Mutations in a minibinder against a DUF1273 family protein

The target was a DUF1273 family protein from Eubacteriales, with this sequence: MEKACSGFGHRTVFGNIELAVQACVIQAIEMGCTVFYTGAMGEFDSVFISAVRAAKRRYPALGLRLICVKPYLTNEMNTHKAQYDALYDDVLVPEELMGLHYKRAIPARNRWMVDRSDMVIGYVIRQTGGAYAAVQYARTQGKVVCPVIASDQ

The starting minibinder had this sequence: NESLYSQKDRSDWALFKDLAKQAKSGEEKAWHAEKIAELEALWNAGDVEGFDEKLDIALVRIFDF

Folding the sequences together gives this model.
Amino acid sequence: MEKACSGFGHRTVFGNIELAVQACVIQAIEMGCTVFYTGAMGEFDSVFISAVRAAKRRYPALGLRLICVKPYLTNEMNTHKAQYDALYDDVLVPEELMGLHYKRAIPARNRWMVDRSDMVIGYVIRQTGGAYAAVQYARTQGKVVCPVIASDQ
Amino acid sequence: NESLYSQKDRSDWALFKDLAKQAKSGEEKAWHAEKIAELEALWNAGDVEGFDEKLDIALVRIFDF
């Protein structure tokens, strides 16, 4: 059974997180993770995606997979298919989320990702918001959490 | 510096430039112009790792418009 890692972070990042994210991705790989989930929303997610794609380039034999998890179907998934294909190995909307009201879909998507992950990489600098809630949920479920701390350099 | 870059790098770079041509608002066009200038500088400098990182991030952030 493949181990998985999800990334959650605030949409705005203060300071430099690239090295810290890279270190957490390496830790996930060392733990045996081969699947990486992202919601692909905001600045933390863009750095997380870049770090995973860099790892895929560096360790091609490991068969790492980057999966974008959407809370619901959007027209963008069709009109920007080339972009999704360039970035991700797969894009999916979990069947468990079908029929949810849109206000509940994003929190449910985050819980779905945590439930399927052995490790969570988190950039949380406020005790509010979706990233905070997702990381707190991961802790209550006994998942390994790698916190990302920004540097000034 | 083309010999420093993979086929995937070339394909992704071409995709980003095509998306830039599709920008509709002045704000979107300005953002794309800024990113193209940054990426060209990294490409010309032969900074492959910096180019890859910046291009990955730019391709993701395009969805923010």
């Amino acid at each position: 059974m493949e181990k998985a890692c999800s990334g959650f972070g605030h949409r705005t990042v203060f300071g430099n997180i690239e090295l810290a994210v890279q270190a957490c991705v390496i830790q996930a790989i060392e733990m045996g993770c081969t699947v990486f989930y992202t919601g692909a929303m905001g600045e933390f997610d863009s750095v997380f995606i870049s770090a995973v794609r860099a790892a895929k380039r560096r360790y091609p034999a490991l068969g790492l997979r980057l999966i974008c998890v959407k809370p619901y179907l959007t027209n963008e998934m069709n009109t920007h298919k080339a972009q999704y294909d360039a970035l991700y190995d797969d894009v999916l909307v979990p069947e468990e989320l079908m029929g949810l009201h849109y206000k509940r879909a994003i929190p449910a998507r985050n819980r779905w990702m945590v439930d399927r992950s052995d490790m969570v990489i988190g950039y949380v600098i406020r005790q509010t918001g979706g990233a905070y809630a997702a990381v707190q949920y991961a802790r209550t479920q006994g998942k390994v959490v790698c916190p990302v701390i920004a540097s000034d350099q | 510096n083309e010999s420093l870059y993979s086929q995937k790098d070339r394909s992704d770079w071409a995709l980003f430039k095509d998306l830039a041509k599709q920008a509709k608002s002045g704000e979107e066009k300005a953002w794309h112009a800024e990113k193209i200038a940054e990426l060209e500088a990294l490409w010309n400098a032969g900074d492959v790792e910096g180019f890859d990182e910046k291009l990955d991030i730019a391709l993701v952030r395009i969805f923010d418009f």

Nothing was measured in a lab; the structures and the effect of every mutation were all computed predictions.

The first design changed the binder's Phe63 to Leu, in its third helix, where the ring had rested against the target's Glu76, His80, Gln83 and Tyr84. This variant's predicted affinity rose far above that of the start. Leucine touched the same four residues, and binder Glu53 gained a backbone hydrogen bond to target Ser50, so the smaller side chain perhaps let the helix seat better. This became the template, the best design so far and the base for further mutations.

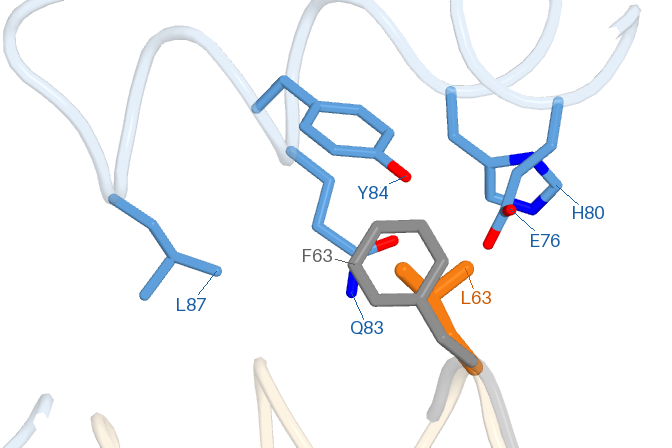
Phe63 to Leu near target Glu76, His80, Gln83 and Tyr84, with the old side chain gray, the new one orange and target residues blue. Throughout, dashed lines are the polar contacts of just the one model drawn; the description keeps to bonds found in a majority of the models.

Next came Leu59 to Gln with Leu63 to Asn. Leu59 had touched target Leu87 and made a backbone hydrogen bond to Gln83, beside the patch that Leu63 covered. For this binder, the pair was predicted to hinder binding severely. No reliable bound arrangement emerged. Polar amides probably replaced the greasy leucines poorly, though neither mutation was tested alone.

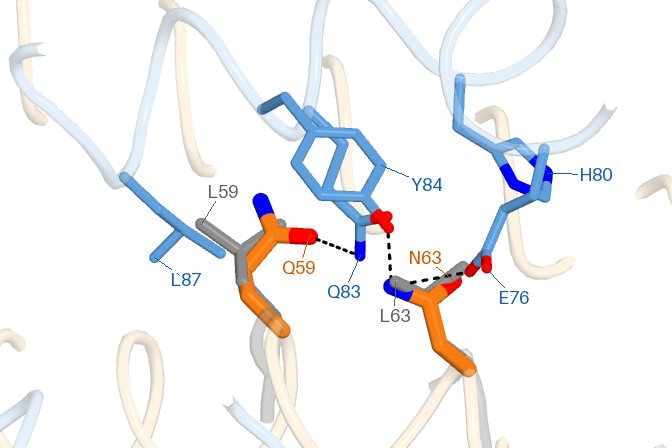
Leu59 to Gln and Leu63 to Asn, near target His80, Gln83, Tyr84 and Leu87.

Another design combined Asp12 to Val, in the first helix, with Asp56 to Trp, in the third. Both aspartates had formed salt bridges with target Arg53, and Asp56 also reached Arg57 and Ser50. The binder bearing both mutations was expected to engage the target far less tightly than the template. It could not be placed with confidence, plausibly because the target's arginines had lost two acidic partners.

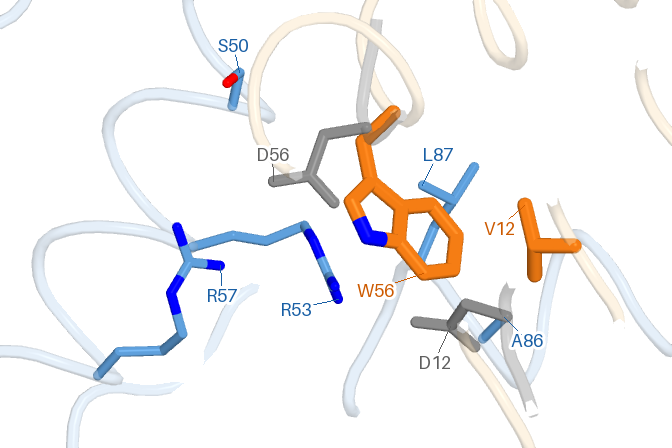
Asp12 to Val and Asp56 to Trp, with target Ser50, Arg53 and Arg57.

The mutation Arg61 to Tyr replaced a third-helix residue that lay against target Ser46. The variant's modelled affinity sank far below the template's. Its position on the target was uncertain, and that one original contact did not explain so large a loss.

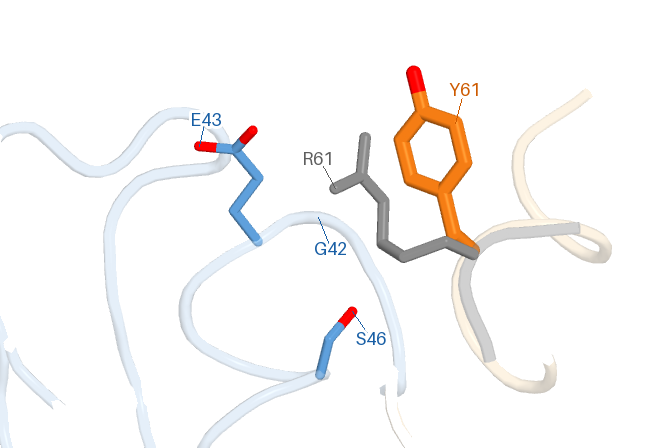
Arg61 to Tyr, beside target Gly42, Glu43 and Ser46.

Back in the first helix, Asp12 to Glu lengthened an acid that paired with target Arg53. This mutation was predicted to help binding. Glutamate kept the salt bridge and also touched target Ala86, although binder Lys8 lost its hydrogen bond to that alanine's backbone. The extra carbon probably gave the acid a more comfortable reach. Glu12 joined the template.

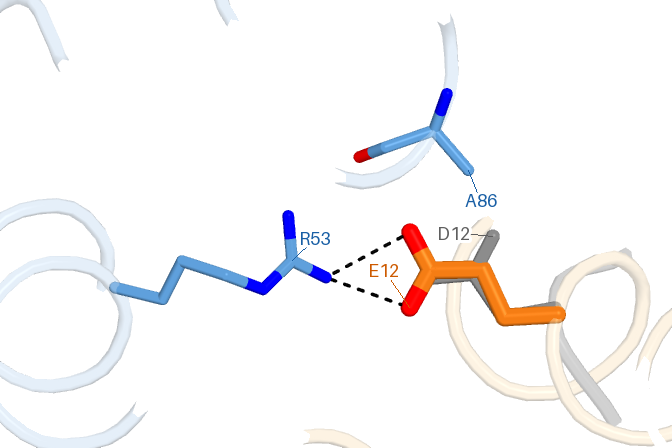
Asp12 to Glu, with target Arg53 and Ala86.

Further along that helix, Leu19 to Phe altered a contact with target Gln83. The binder bearing it was computed to hold the target much less tightly than the template. The ring reached both His80 and Gln83, but binder Glu53 lost its backbone hydrogen bond to target Ser50. The added bulk may have shifted the whole binder.

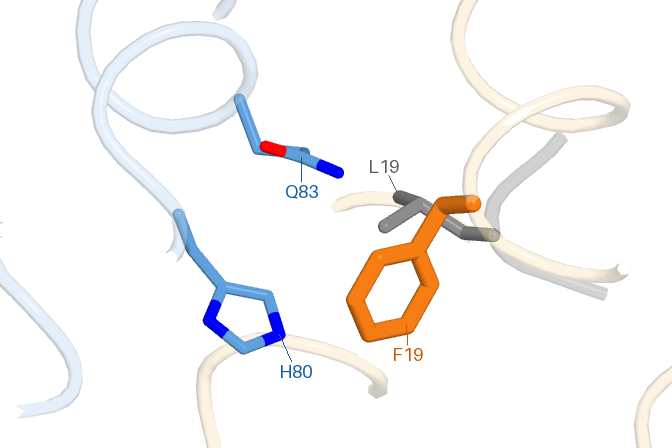
Leu19 to Phe, beside target His80 and Gln83.

Then two third-helix neighbours changed together, Asp52 to Arg and Glu53 to Asn. Asp52 had formed a salt bridge with target Arg57, and Glu53 had its backbone bond to Ser50. The variant's predicted affinity rose above the template's. Arg52 lay against Arg57 despite their like charges, while Asn53 kept the Ser50 bond and added one to Arg57. Binder Glu49 took over the salt bridge, and binder Ile57 gained contacts with target Val47 and Ser50. Removing an acid that had started out near target Glu18 may also have eased repulsion. Both mutations were carried forward.

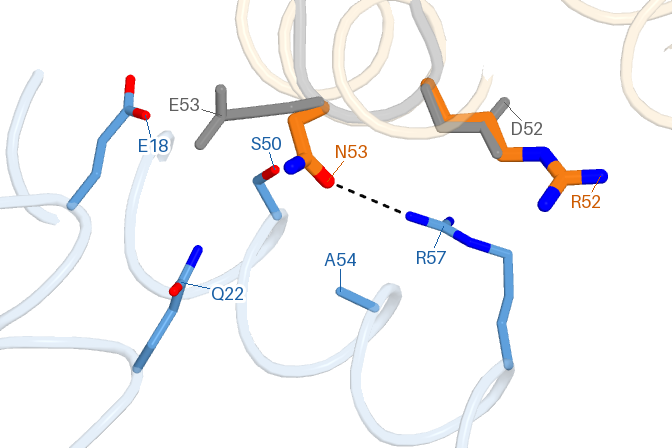
Asp52 to Arg and Glu53 to Asn, with target Glu18, Ser50 and Arg57.

The binder's Ile57, now resting on target Ser46, Val47 and Ser50, was changed to Tyr. This was predicted to hinder binding greatly. Tyrosine kept only the Ser46 contact, which suggested that a long aromatic side chain fitted this stretch of target helix poorly.

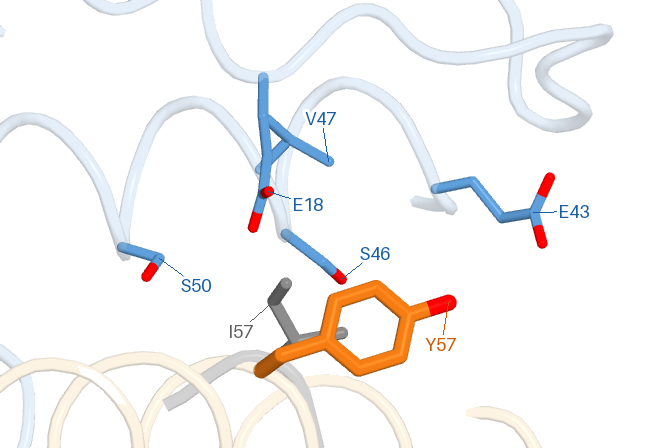
Ile57 to Tyr, near target Ser46, Val47 and Ser50.

Next door, Asp56 to Leu replaced the acid that touched target Ser50 and bridged to Arg53 and Arg57. The resulting binder was expected to engage far less tightly than the template. No dependable picture of the complex emerged. Leucine, though broadly similar in shape, offered neither charge nor side-chain hydrogen bonds, which this site probably needed.

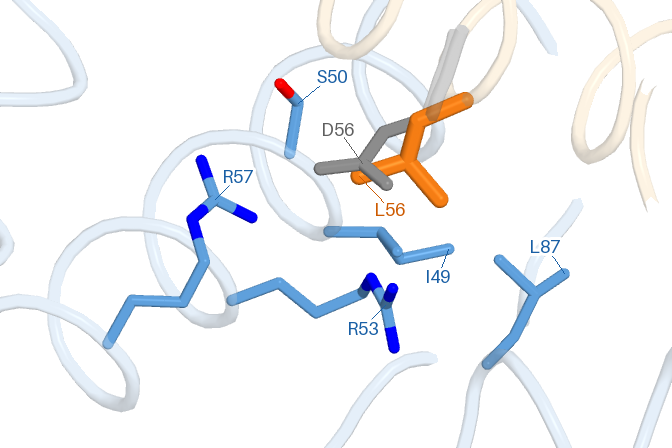
Asp56 to Leu, with target Ser50, Arg53 and Arg57.

The following design paired Glu12 to Asp with Glu49 to Arg. Glu12 had contacted target Arg53 and Ala86, and Glu49 had paired with Arg57. The variant's computed affinity fell below the template's. Asp12 only grazed Ala86, and Arg49 found no lasting partner. Losing both salt bridges was the likely cost, though their shares could not be separated.

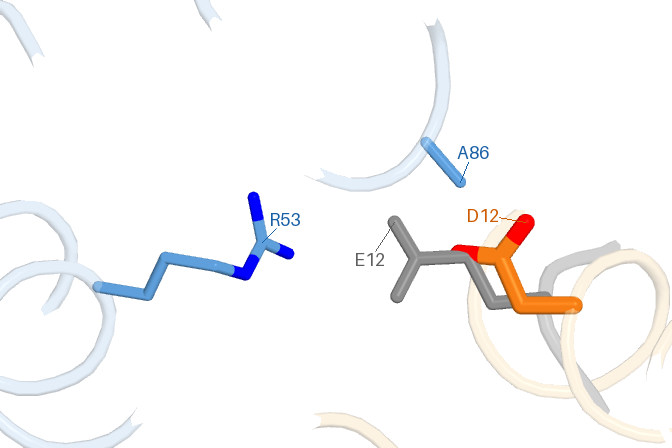
Glu12 to Asp, beside target Arg53 and Ala86.

With Leu59 to Met, the change fell on the binder residue that touched target Leu87 and made a backbone hydrogen bond to Gln83. In the prediction, this was roughly binding-neutral. Methionine lay against both residues without that bond, and binder Leu15 lost its contact with Gln83. One hydrophobic side chain apparently stood in for the other, and the template kept leucine.

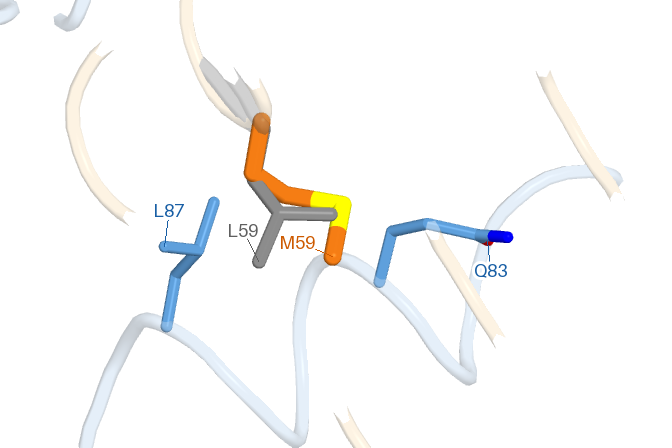
Leu59 to Met, with target Gln83 and Leu87.

The mutation Ile57 to Leu moved a branch in the side chain facing target Ser46, Val47 and Ser50. The binder bearing it was predicted to engage much less tightly than the template. Leucine no longer touched Ser50. Binder Asp56 gained a hydrogen bond there, but Asn53 lost both of its bonds to the target, and binder Arg61 left Ser46. Shape seemed to matter here, beyond greasiness alone.

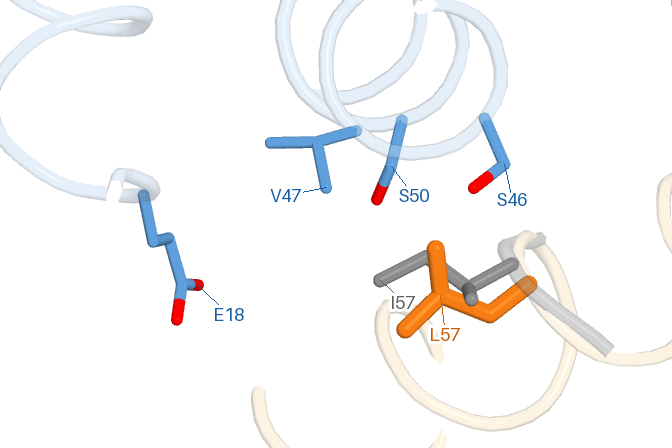
Ile57 to Leu, near target Ser46, Val47 and Ser50.

Then came Asn53 to Tyr with Ile62 to Ser. Asn53 had hydrogen-bonded to target Ser50 and Arg57, whereas Ile62 only brushed Gln83. The variant's modelled affinity climbed above the template's. Tyrosine lay against target Glu18 and Ser50, and serine made no stable contact. Binder Leu15, Leu19 and Asp56 gained interactions with target Gln83, His80 and Ser50, respectively. Together these may have outweighed the loss of both salt bridges to target Arg57 and of binder Ile57's contact with Ser50. Both mutations entered the template, with the credit shared.

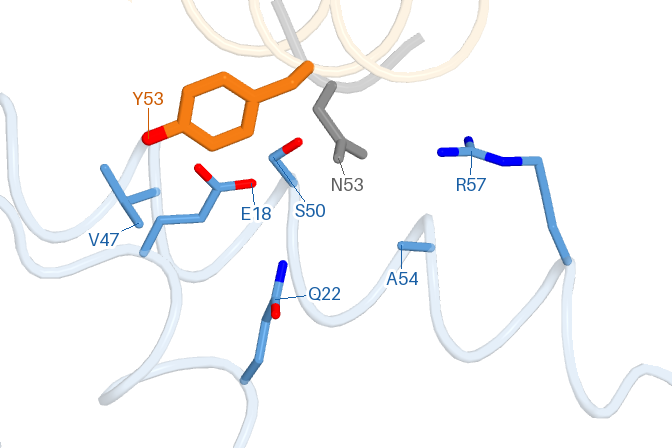
Asn53 to Tyr, with target Glu18, Ser50 and Arg57.

Another design joined Ile57 to Ala with Ala58 to Ser. Ile57 had touched target Ser46 and Val47, while Ala58 had no regular partner on the target. For this binder, the pair was expected to hinder binding severely. Ala57 made a backbone hydrogen bond to target Ser50 but gave up both packing contacts, and Ser58 stayed out of the interface. Alanine was probably too small to fill isoleucine's place.

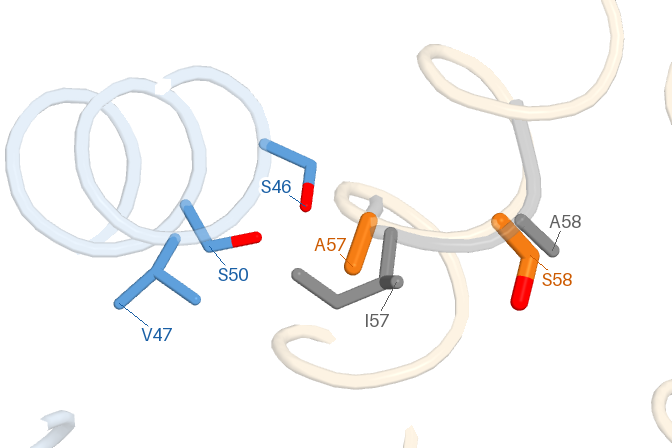
Ile57 to Ala and Ala58 to Ser, near target Ser46, Val47 and Ser50.

Glu12 to Asp was also combined with Leu63 to Gly. Glu12 had touched target Arg53 and Ala86, and Leu63 had covered His80, Gln83 and Tyr84. This binder was computed to engage less tightly than the template. Asp12 kept the salt bridge but left Ala86, glycine merely skimmed target Glu76 and Gln83, and binder Asp64 lost a hydrogen bond to the backbone of target Gly42. Reduced packing was a plausible cause.

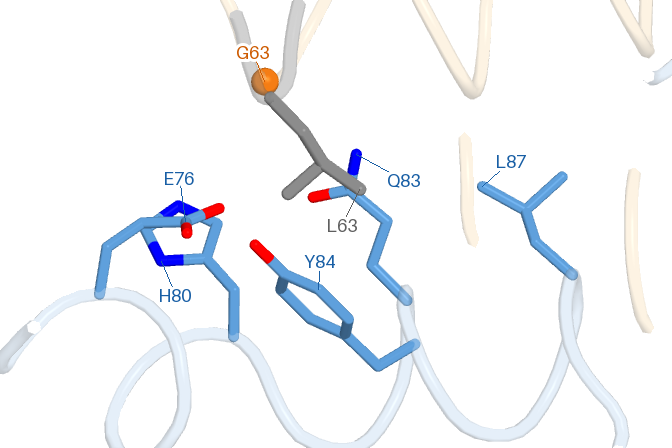
Leu63 to Gly, with target Glu76, His80, Gln83 and Tyr84.

A related design paired Glu12 to Asp with Asp56 to Asn, altering both acids that bridged to target Arg53; Asp56 also bonded to Ser50. The variant's predicted affinity dropped below the template's. Asp12 held its salt bridge but lost target Ala86, and Asn56 hydrogen-bonded to Ser50 and Arg53. Shorter reach and a missing charge may both have contributed, despite new bonds from binder Ser6 and Asp9 to target Arg57.

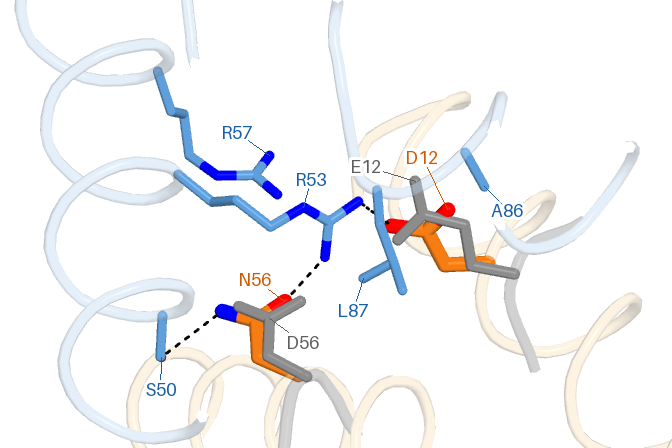
Glu12 to Asp and Asp56 to Asn, near target Ser50, Arg53, Arg57 and Ala86.

In the first helix, Leu15 to Phe enlarged a residue that lay on target Ala82 and Gln83, with a backbone hydrogen bond to the latter. The mutation was predicted to hinder binding. Phenylalanine touched both residues without that bond, and binder Glu12, Leu19 and Arg61 lost their contacts with target Ala86, His80 and Ser46, respectively. The ring perhaps wedged the surfaces apart.

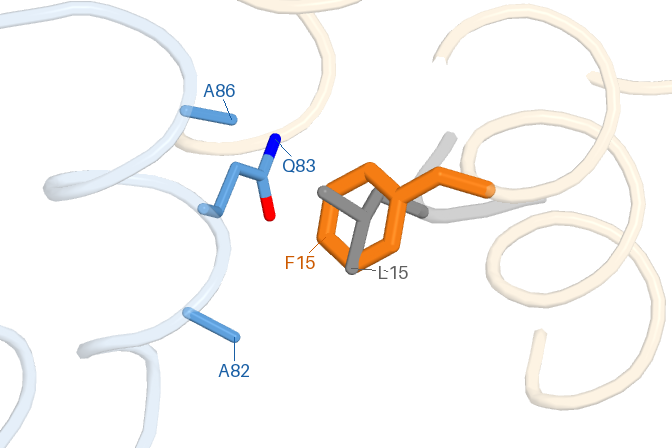
Leu15 to Phe, beside target Ala82, Gln83 and Ala86.

In the third helix, Tyr53 to Arg was paired with Asp56 to Asn. The tyrosine had touched target Glu18 and Ser50, and the aspartate had bonded to target Ser50 and Arg53. The binder bearing both was expected to engage less tightly than the template. Its new arginine formed a salt bridge with Glu18, and Asn56 hydrogen-bonded to the aspartate's old partners. The new bridge apparently did not repay the lost ring packing and negative charge.

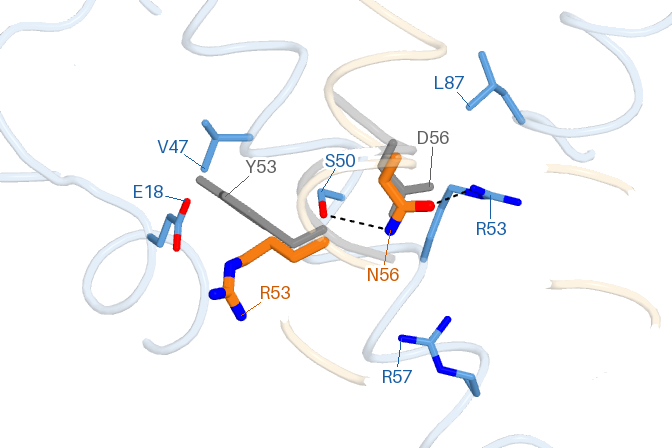
Binder Tyr53 to Arg and Asp56 to Asn, with target Glu18, Ser50 and Arg53.

The best design overall therefore carried Asp12 to Glu, Asp52 to Arg, Glu53 to Tyr, Ile62 to Ser and Phe63 to Leu. It was predicted to bind far more tightly than the start, through a confidently modelled interface.

Its sequence was: NESLYSQKDRSEWALFKDLAKQAKSGEEKAWHAEKIAELEALWNAGDVEGFRYKLDIALVRSLDF

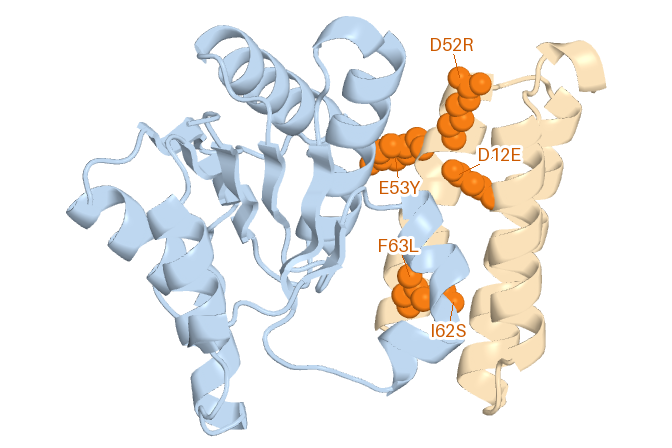
The whole final complex, with the target pale blue, the binder pale orange and the side chains that differ from the start as orange spheres.

So what did this target want from a binder? The predictions favored two acids facing target Arg53, glutamate at binder position 12 and aspartate at 56. Every design that replaced Asp56 fared worse, whereas salt bridges to target Arg57 appeared dispensable. Near target Glu18 and Ser50, they favored an uncharged residue at binder position 53, with tyrosine in the best design, although that position never changed alone.

Elsewhere, the predictions favored aliphatic side chains of a particular size and shape. Those were isoleucine at binder position 57 against target Ser46 and Val47, leucine or methionine at 59 against Leu87, and leucines at 15, 19 and 63 around the target helix bearing His80 and Gln83. Binder Val60 sat against target Ser46, Ile49 and Leu87 but was never varied. The changes to avoid were phenylalanine at 15, 19 or 63, tyrosine at 57 or 61, polar amides at 59 and 63 together, and even the modest swap of Ile57 to Leu.